The target was RraB, a ribonuclease E inhibitor from Burkholderiaceae, with the sequence MKSEDFQIKWLDQIDEDRASAFVFPEEHAHLKAQYDLADLASTALMLEHAKNAGDLPERLRRIRHVTYFTSERMSRKFVKNLASNGFIDVEVMKFIGEPLWRVDFFRVGNATLPNMAHWDCITKKMAEKAGGEYDGCEFPIMTTDVPDELLQPERDCPSYSIAAPPWIVQTENDNRSTRLHALHNA

The starting design was a 69-residue minibinder: NLGDDPDVDAALISMRKRADGEWEIMLVIFFPDGSIRVETKDGDIELTENQRRMLAREREEIRRRAAAR

Modelled complex:
């Protein structure tokens, strides 16, 4: 029995030209005036793919947000600022041998564009204000309801850990692959 | 539709920033058979052990919460 059991599928990628040409559903077109267009188009495309995979957008799920900081001091400031905003299960990861801290945190919410755009924007601004970088979000595909107890926080306080960096030194072709993309921000 | 596939334990959709600054959207589908495969626009690649470890943490968190029912 193998220790891991998953498949990763690259679905899509947005550059500035695609973002400029993106067509939003009529009910969401008003959001274009409120948010950075590339960010909004990327989020909308994510949600379109989630729906095609069977997601029920109105269902509540735990949405993970990912941020990076280049000093412990910055990450501590950011974590302190998270405390009053409904974010749960904060996890701080220091990468061995690098001046790099990843902060993951969750918020319970639905996968509709207004909700995702709102909280992605807020978390991006909070990360940047603390000197860090917003690296995106991820969430489970919700094909059915789940009981409320599966949405509850696991921890009262932030978790701290140390990890080996997930990247490797690659040839030029390998450096353009997806396996290095999560950690370019150092 | 992943809800109709009995072999799928869970799925995660991710929007993360690439090293070149562009947003990338990926779908991670968890199966019971233990295979690991990463399909990129440039073809299949081998994950590093550290990349596998990080993905395994995310998989276990999702599976644990799904199995808690």
């Amino acid at each position: 029995m193998k220790s891991e059991d998953f498949q990763i599928k690259w679905l899509d990628q947005i550059d500035e030209d695609r973002a400029s040409a993106f067509v939003f559903p009529e009910e969401h077109a008003h959001l274009k005036a409120q948010y950075d267009l590339a960010d909004l188009a990327s989020t909308a495309l994510m949600l379109e793919h989630a729906k095609n995979a069977g997601d029920l957008p109105e269902r509540l799920r735990r949405i993970r947000h990912v941020t990076y900081f280049t000093s412990e001091r910055m990450s501590r400031k950011f974590v302190k600022n998270l405390a009053s905003n409904g974010f749960i299960d904060v996890e701080v990861m220091k990468f061995i041998g690098e001046p790099l801290w990843r902060v993951d945190f969750f918020r319970v919410g639905n996968a509709t564009l207004p909700n995702m755009a709102h909280w992605d924007c807020i978390t991006k601004k909070m990360a940047e204000k603390a000197g860090g970088e917003y690296d995106g979000c991820e969430f489970p595909i919700m094909t059915t309801d789940v009981p409320d107890e599966l949405l509850q926080p696991e921890r009262d306080c932030p978790s701290y850990s140390i990890a080996a960096p997930p990247w490797i030194v690659q040839t030029e072709n390998d450096n353009r692959s997806t396996r290095l993309h999560a950690l370019h921000n150092a | 539709n992943l809800g109709d596939d009995p072999d799928v334990d869970a799925a995660l959709i991710s929007m993360r920033k690439r090293a070149d600054g562009e947003w990338e959207i990926m779908l991670v589908i968890f199966f019971p058979d233990g295979s690991i495969r990463v399909e990129t626009k440039d073809g299949d690649i081998e994950l590093t052990e550290n990349q596998r470890r990080m993905l395994a943490r995310e998989r276990e968190e999702i599976r644990r919460r799904a199995a808690a029912r």

The site ran along an exposed strand edge of the target, from Asp135 to Ile141, and across a neighbouring helix carrying Asp39, Ser42, Thr43, Met46 and His49. The binder's first strand paired with that edge through backbone hydrogen bonds. Its second strand lay against the target's helix and N-terminal region, while its own helix faced a charged patch around the target's Arg62, Arg64 and Glu91. All structures and outcomes described here are computational predictions, and none comes from an assay.

In the first trial, Glu46Trp was predicted to be a neutral change for binding. Neither side chain at this binder loop position made steady contact with the target, so the large indole had no evident surface to cover. The binder's Asn50 lost its packing on the target's Pro166, and the starting design was retained.

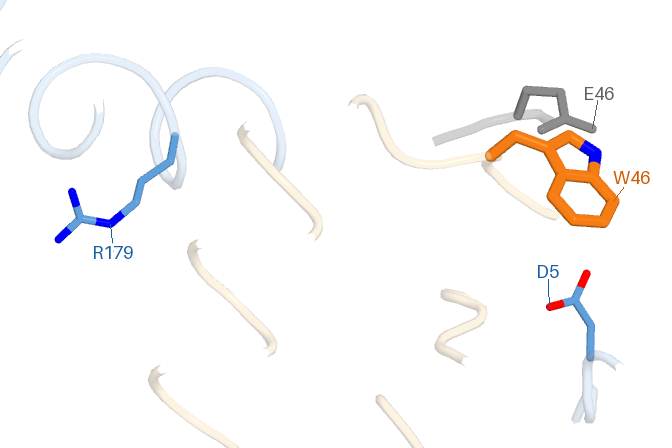
Glu46Trp near the target's Asp5 and Arg179, with the old side chain gray, the new one orange and target residues blue. Here and below, any dashes link polar atoms that lie close in one sampled model; the text counts only contacts that most of the models share.

Judged against the starting design, Lys41Pro/Arg59Tyr conferred no change in predicted binding. Proline in the binder's loop packed on the target's Trp10 as lysine had, suggesting that this contact did not need a charge. In the binder's helix, Arg59 had lacked a steady partner, whereas tyrosine reached the target's Glu4. The pair was not kept.

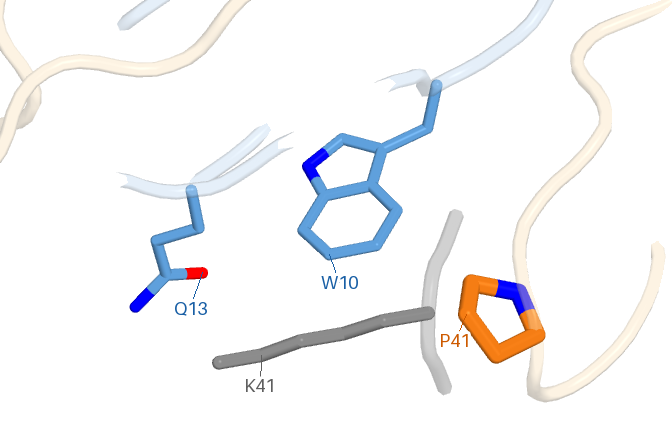
Lys41Pro with the target's Trp10 and Gln13.

The binder with Asp33Asn was predicted to outbind the starting design, and became the best design so far. The aspartate, in a loop, had only grazed the target's Lys2, and the asparagine had no steady contact. The pose shifted, and the binder's Lys41 gained packing on the target's Gln13. Removing a negative charge may have helped against this acid-rich target, but the local contacts did not explain the gain.

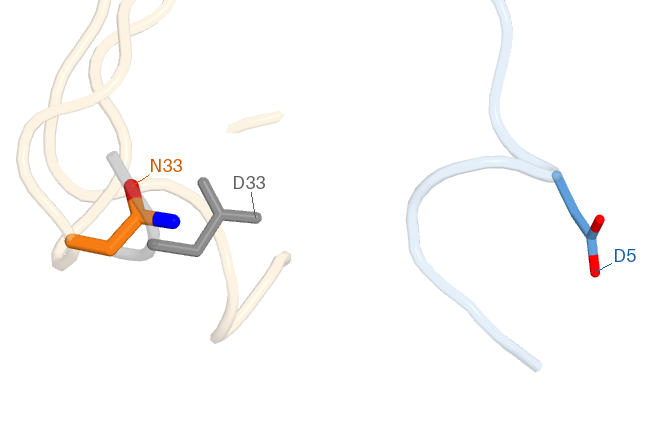
Asp33Asn beside the target's Asp5.

Introduced into this improved binder, Met15Lys was a setback for predicted binding and was dropped. Methionine, on the first strand, had packed against the target's Ser42, Thr43 and Met46. Lysine kept much of that packing and the backbone bond to the target's Cys137, adding hydrogen bonds to Ser42 and Thr43 and a salt bridge to Asp120. Locally this looked favorable. However, the pose shifted and the binder's Leu27 came away from the target's Trp10 and Ala53, so the cost may have lain elsewhere in the interface.

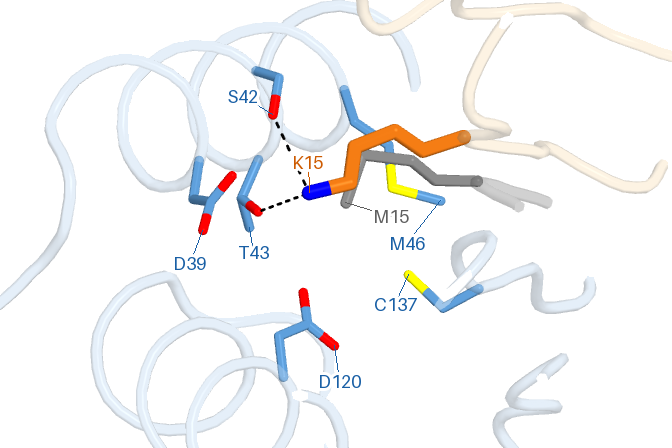
Met15Lys among the target's Asp39, Ser42, Thr43, Met46, Asp120 and Cys137.

Compared with the best design so far, Glu22Arg diminished predicted binding and was discarded. The second-strand glutamate had scarcely reached the target's Ile14. Arginine packed on the target's Asp15, but formed no salt bridge with it. As the pose moved, the binder's Leu27 and Glu39 both left the target's Trp10, which may have outweighed the new contact.

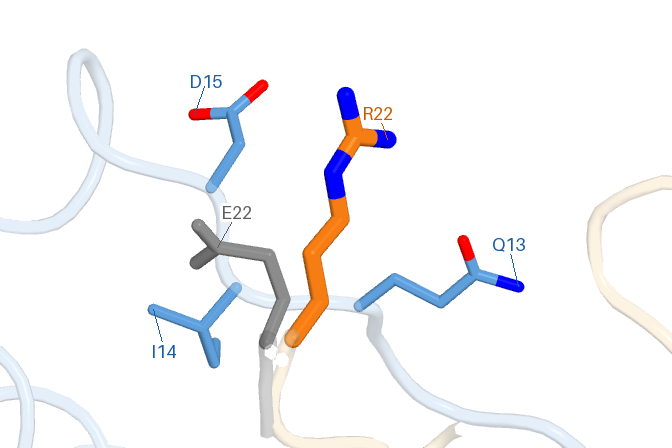
Glu22Arg with the target's Gln13, Ile14 and Asp15.

The Arg18Tyr binder was predicted to underperform the best design so far and was also set aside. Arginine, on the first strand, had just brushed the target's Gln13. With tyrosine the binder took a different pose, in which the ring lay only loosely by the target's Asp135 and Gly136. Such light contacts gave no clear reason for the rearrangement.

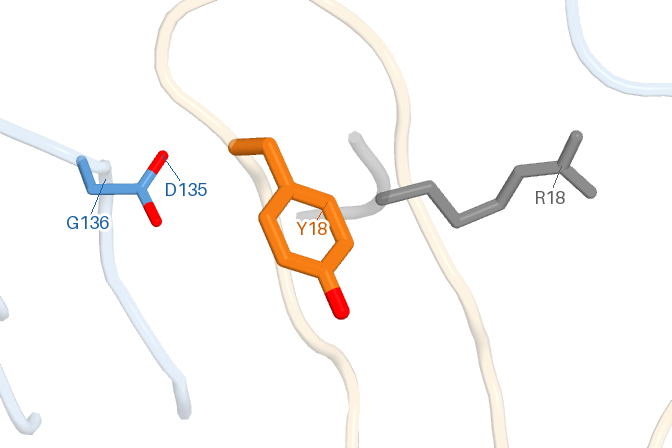
Arg18Tyr near the target's Asp135 and Gly136, with the old binder laid onto the new pose.

At the binder's N-terminus, Asn1Met was neutral for predicted binding and was not adopted. Asparagine had skimmed the target's Phe6 and residues 52 to 54, while methionine found no steady partner. The binder's Val8 and Ile29 gained packing on the target's Phe6, and its Thr48 lost a hydrogen bond to the backbone of the target's Pro166.

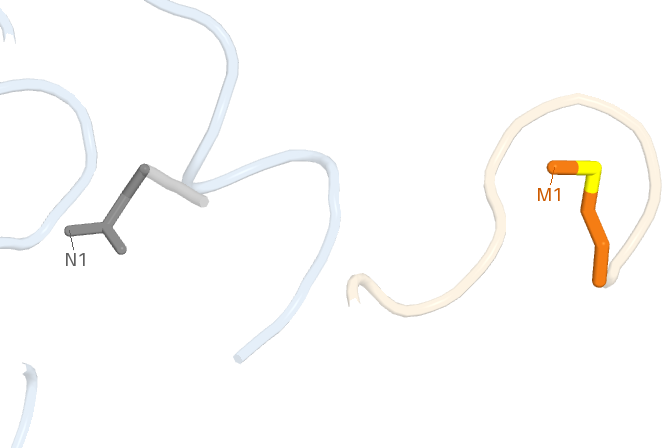
Asn1Met, with the old binder laid onto the new pose and no target residue close enough to draw.

Judged against the best design so far, Arg65Asp improved predicted binding, and it was carried forward with Asn33. Arginine, in the binder's helix, had formed salt bridges with the target's Asp89 and Glu154, but had also pressed against the like-charged Arg62. Aspartate gave up those contacts and hydrogen-bonded to the target's Tyr160. The pose shifted, taking the binder's Thr48 from the target's Pro166 to a hydrogen bond with Asp174. Relief of the repulsion between arginines, together with this reseating, plausibly outweighed the lost salt bridges.

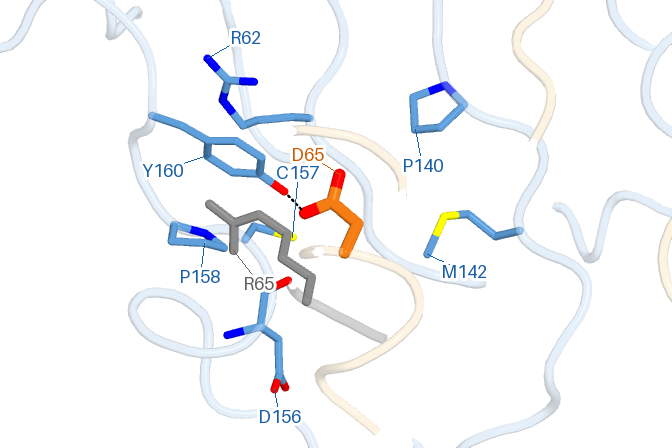
Arg65Asp with target residues including Arg62, Pro140 and Tyr160.

The binder with Ala11Trp fell short of this new best in predicted binding and was dropped. Like alanine, the first-strand tryptophan packed on the target's Ile141 and kept the backbone pairing with it, so the extra bulk found no new partner. Meanwhile the pose shifted and the binder's Leu2 lost its backbone bond to the target's Ala53. The ring may have been hard to accommodate at this end of the strand.

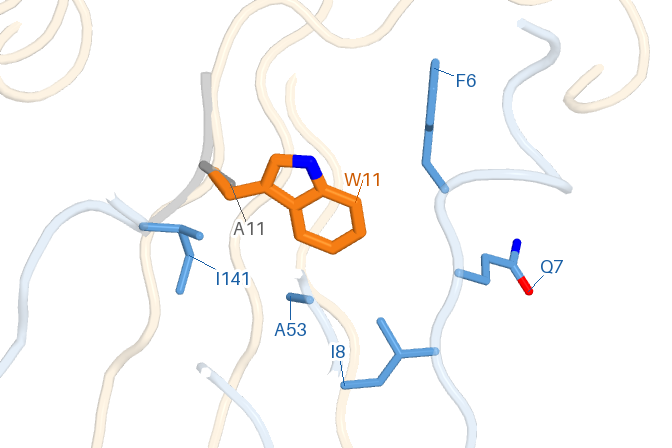
Ala11Trp with the target's Phe6, Gln7, Ile8, Ala53 and Ile141.

Introduced into the binder's helix, Glu61Lys was a predicted setback for binding, so glutamate stayed. It had formed salt bridges with the target's Arg62 and Arg64, despite the nearby Glu91. Lysine made no steady contact at all. The likely reading was that this part of the target favored an acidic partner for its arginines.

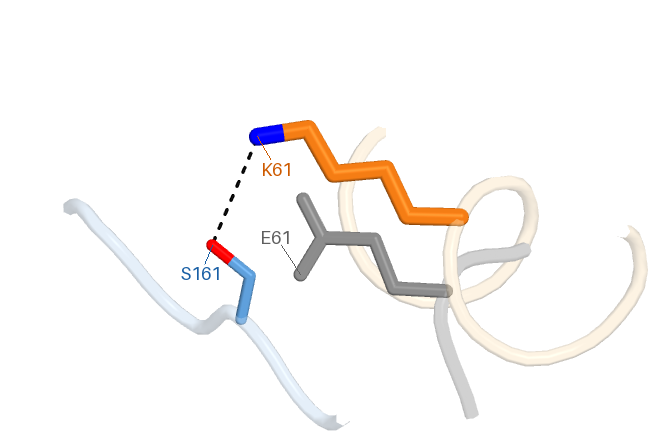
Glu61Lys near the target's Ser161, with the old binder laid onto the new pose.

Against the best design so far, Ser14Ala/Met15Lys conferred improved predicted binding, and both substitutions were kept. Alanine lost serine's hydrogen bond to the target's Glu138 but still packed on it, and the binder's Arg16 gained a salt bridge to that glutamate. Lysine again packed on the target's Ser42 and Met46 and hydrogen-bonded to Ser42 and Thr43, now reaching the backbone of Asp39 as well. Met15Lys alone had fared worse, but that was before Asp65 was present. The gain therefore could not be assigned to either substitution, and the lysine's value appeared to depend on its surroundings.

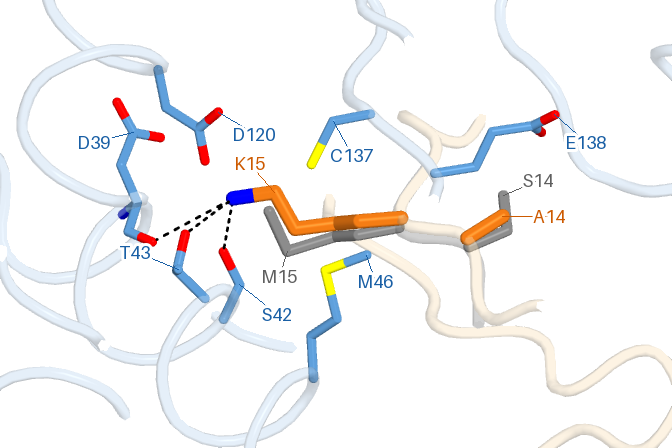
Ser14Ala/Met15Lys with target residues including Asp39, Ser42, Thr43, Met46 and Glu138.

The binder with Lys41Glu was predicted to bind far more weakly than the best design so far and was discarded. Lysine had packed on the target's Trp10 and Asp12. Glutamate left both and made only glancing contact with the target's Arg179 in a shifted pose. Lost packing and an acid near the target's Asp12 may have contributed, though the size of the drop could also have reflected the wider movement.

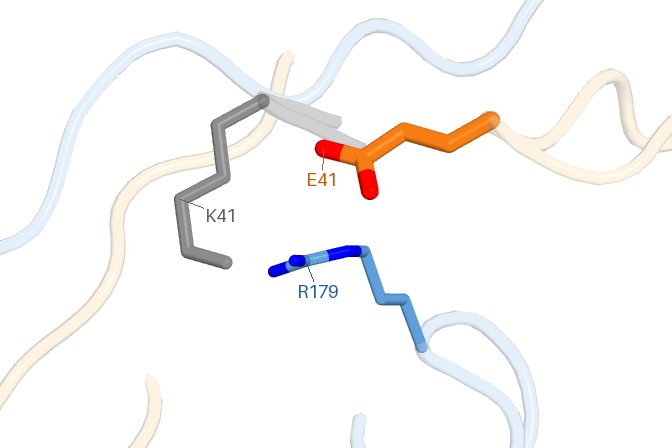
Lys41Glu near the target's Arg179, with the old binder laid onto the new pose.

On the binder's third strand, Glu39Met was a neutral change for predicted binding and was not kept. Glutamate had no steady contact in this design, whereas methionine packed on the target's Phe6 and Ile8. Other binder residues also gained contacts with the target's N-terminus. The hydrophobic match was sensible, but covering more of this segment brought no evident benefit.

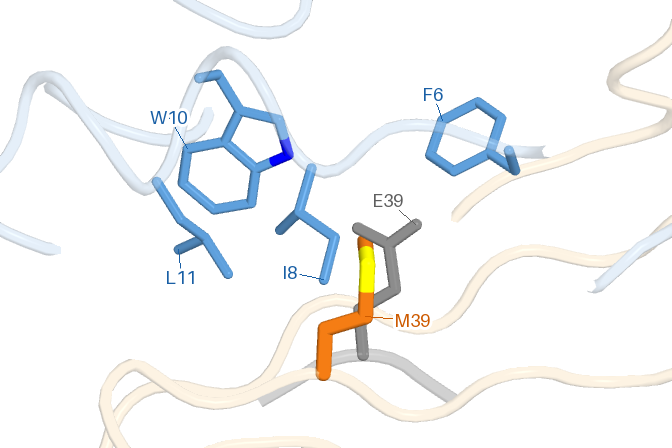
Glu39Met with the target's Phe6, Ile8, Trp10 and Leu11.

Judged against the best design so far, Arg18Lys left predicted binding unchanged, and arginine remained. It had sat near the like-charged Arg179 of the target, while lysine packed on and hydrogen-bonded to the target's Gln13. Together with the earlier tyrosine result, this suggested that a flexible, basic side chain suited the position better than an aromatic ring.

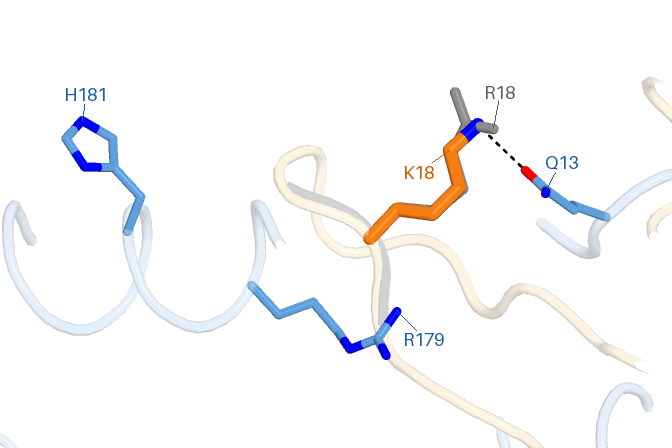
Arg18Lys with the target's Gln13, Arg179 and His181.

The binder with Ala19Pro/Lys41Glu underperformed the best design so far in predicted binding and was dropped. Proline lost the faint contact that the loop alanine had made with the target's Arg179. Glutamate gave up lysine's packing on the target's Trp10 and Asp12 and sat close to that aspartate, an unfavorable pairing of charges. The loss was smaller than with Lys41Glu alone, for reasons the contacts did not reveal.

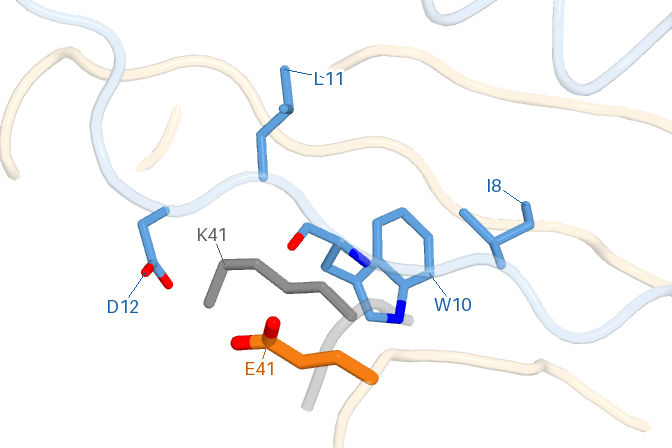
Lys41Glu with the target's Ile8, Trp10, Leu11 and Asp12.

Introduced together, Leu12Met/Lys41Glu were neutral for predicted binding and were not adopted. Leucine, on the first strand, had packed on the target's Glu138, and methionine extended that contact over Phe139 and Pro140. Glutamate again left the target's Trp10 and Asp12, this time lying loosely by Leu45 and His49. Since Lys41Glu alone had done much worse in the same background, methionine appeared to offset it, perhaps through its broader packing. Leu12Met was not tried by itself.

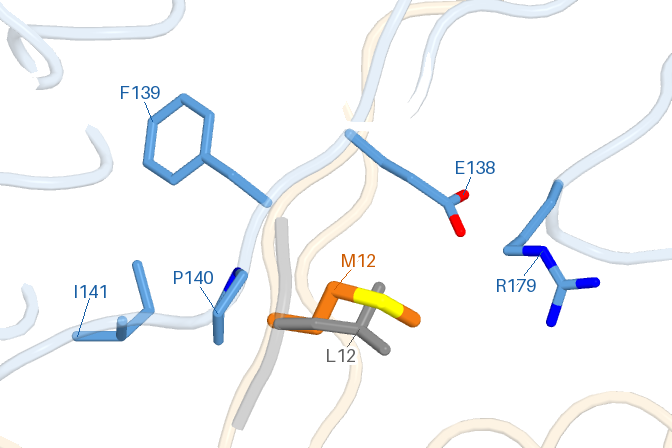
Leu12Met with the target's Glu138, Phe139, Pro140, Ile141 and Arg179.

Compared with the best design so far, Ile13Lys greatly diminished predicted binding and was discarded. Isoleucine had filled a largely hydrophobic pocket formed by the target's Met46, His49, Ala50, Phe139 and Ile141, while its backbone paired with Phe139. With lysine, the binder could not be placed reliably, so no new contacts could be trusted. The probable cause was the cost of burying a charge where the binder's strand met the target's nonpolar core.

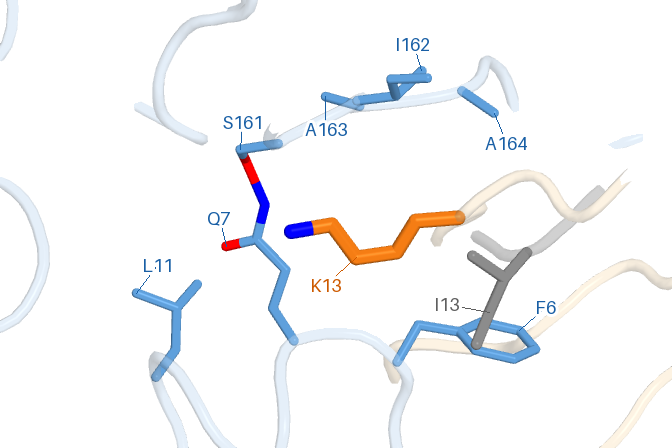
Ile13Lys, drawn with target residues including Phe6, Gln7, Leu11 and Ile162.

The binder with Lys15Arg was predicted to match the best design so far, and lysine was retained. Arginine preserved the hydrogen bonds to the target's Ser42 and Thr43, the packing on Ser42 and Met46, and the backbone pairing with Cys137. It exchanged the bond to the target's Asp39 backbone for a salt bridge with Asp120. Either long basic side chain seemed able to span this partly polar site.

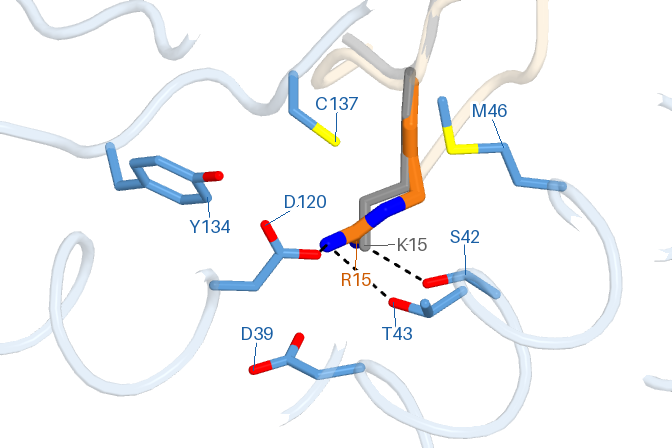
Lys15Arg with target residues including Ser42, Thr43, Met46, Asp120 and Cys137.

The best design overall carried Ser14Ala/Met15Lys/Asp33Asn/Arg65Asp. It was predicted to bind far better than the starting design, and its interface was modelled with confidence. Its sequence was NLGDDPDVDAALIAKRKRADGEWEIMLVIFFPNGSIRVETKDGDIELTENQRRMLAREREEIRRDAAAR

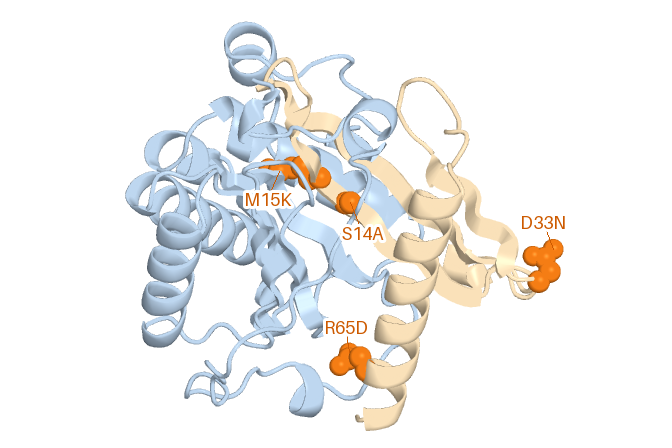
The final complex, with the target pale blue, the binder pale orange and the side chains that differ from the start as orange spheres.

Taken together, the predictions favored a binder whose first strand paired with the target's edge at Cys137, Phe139 and Ile141. Along that strand, they favored a small residue at position 11 and hydrophobic Ile13 in the pocket beside the target's Met46 and Phe139. Position 15 suited lysine or arginine reaching the target's Ser42 and Thr43, at least alongside the binder's Ala14 and Asp65. The binder's Arg16 paired with the target's Glu138, and Trp23 and Ile25 on the second strand covered the target's helix, although these positions were never varied.

Around that core, the predictions favored acidic residues at binder positions 61 and 65, facing the target's Arg62 and Arg64, neutral asparagine at 33, and a residue at 41 that could pack on the target's Trp10. They argued most strongly against a charge at position 13, and against glutamate at 41 unless it was compensated. Aromatic rings at 11 or 18, arginine at 22 and lysine at 61 were also disfavored, while extra contacts with the target's N-terminal tail offered little predicted gain.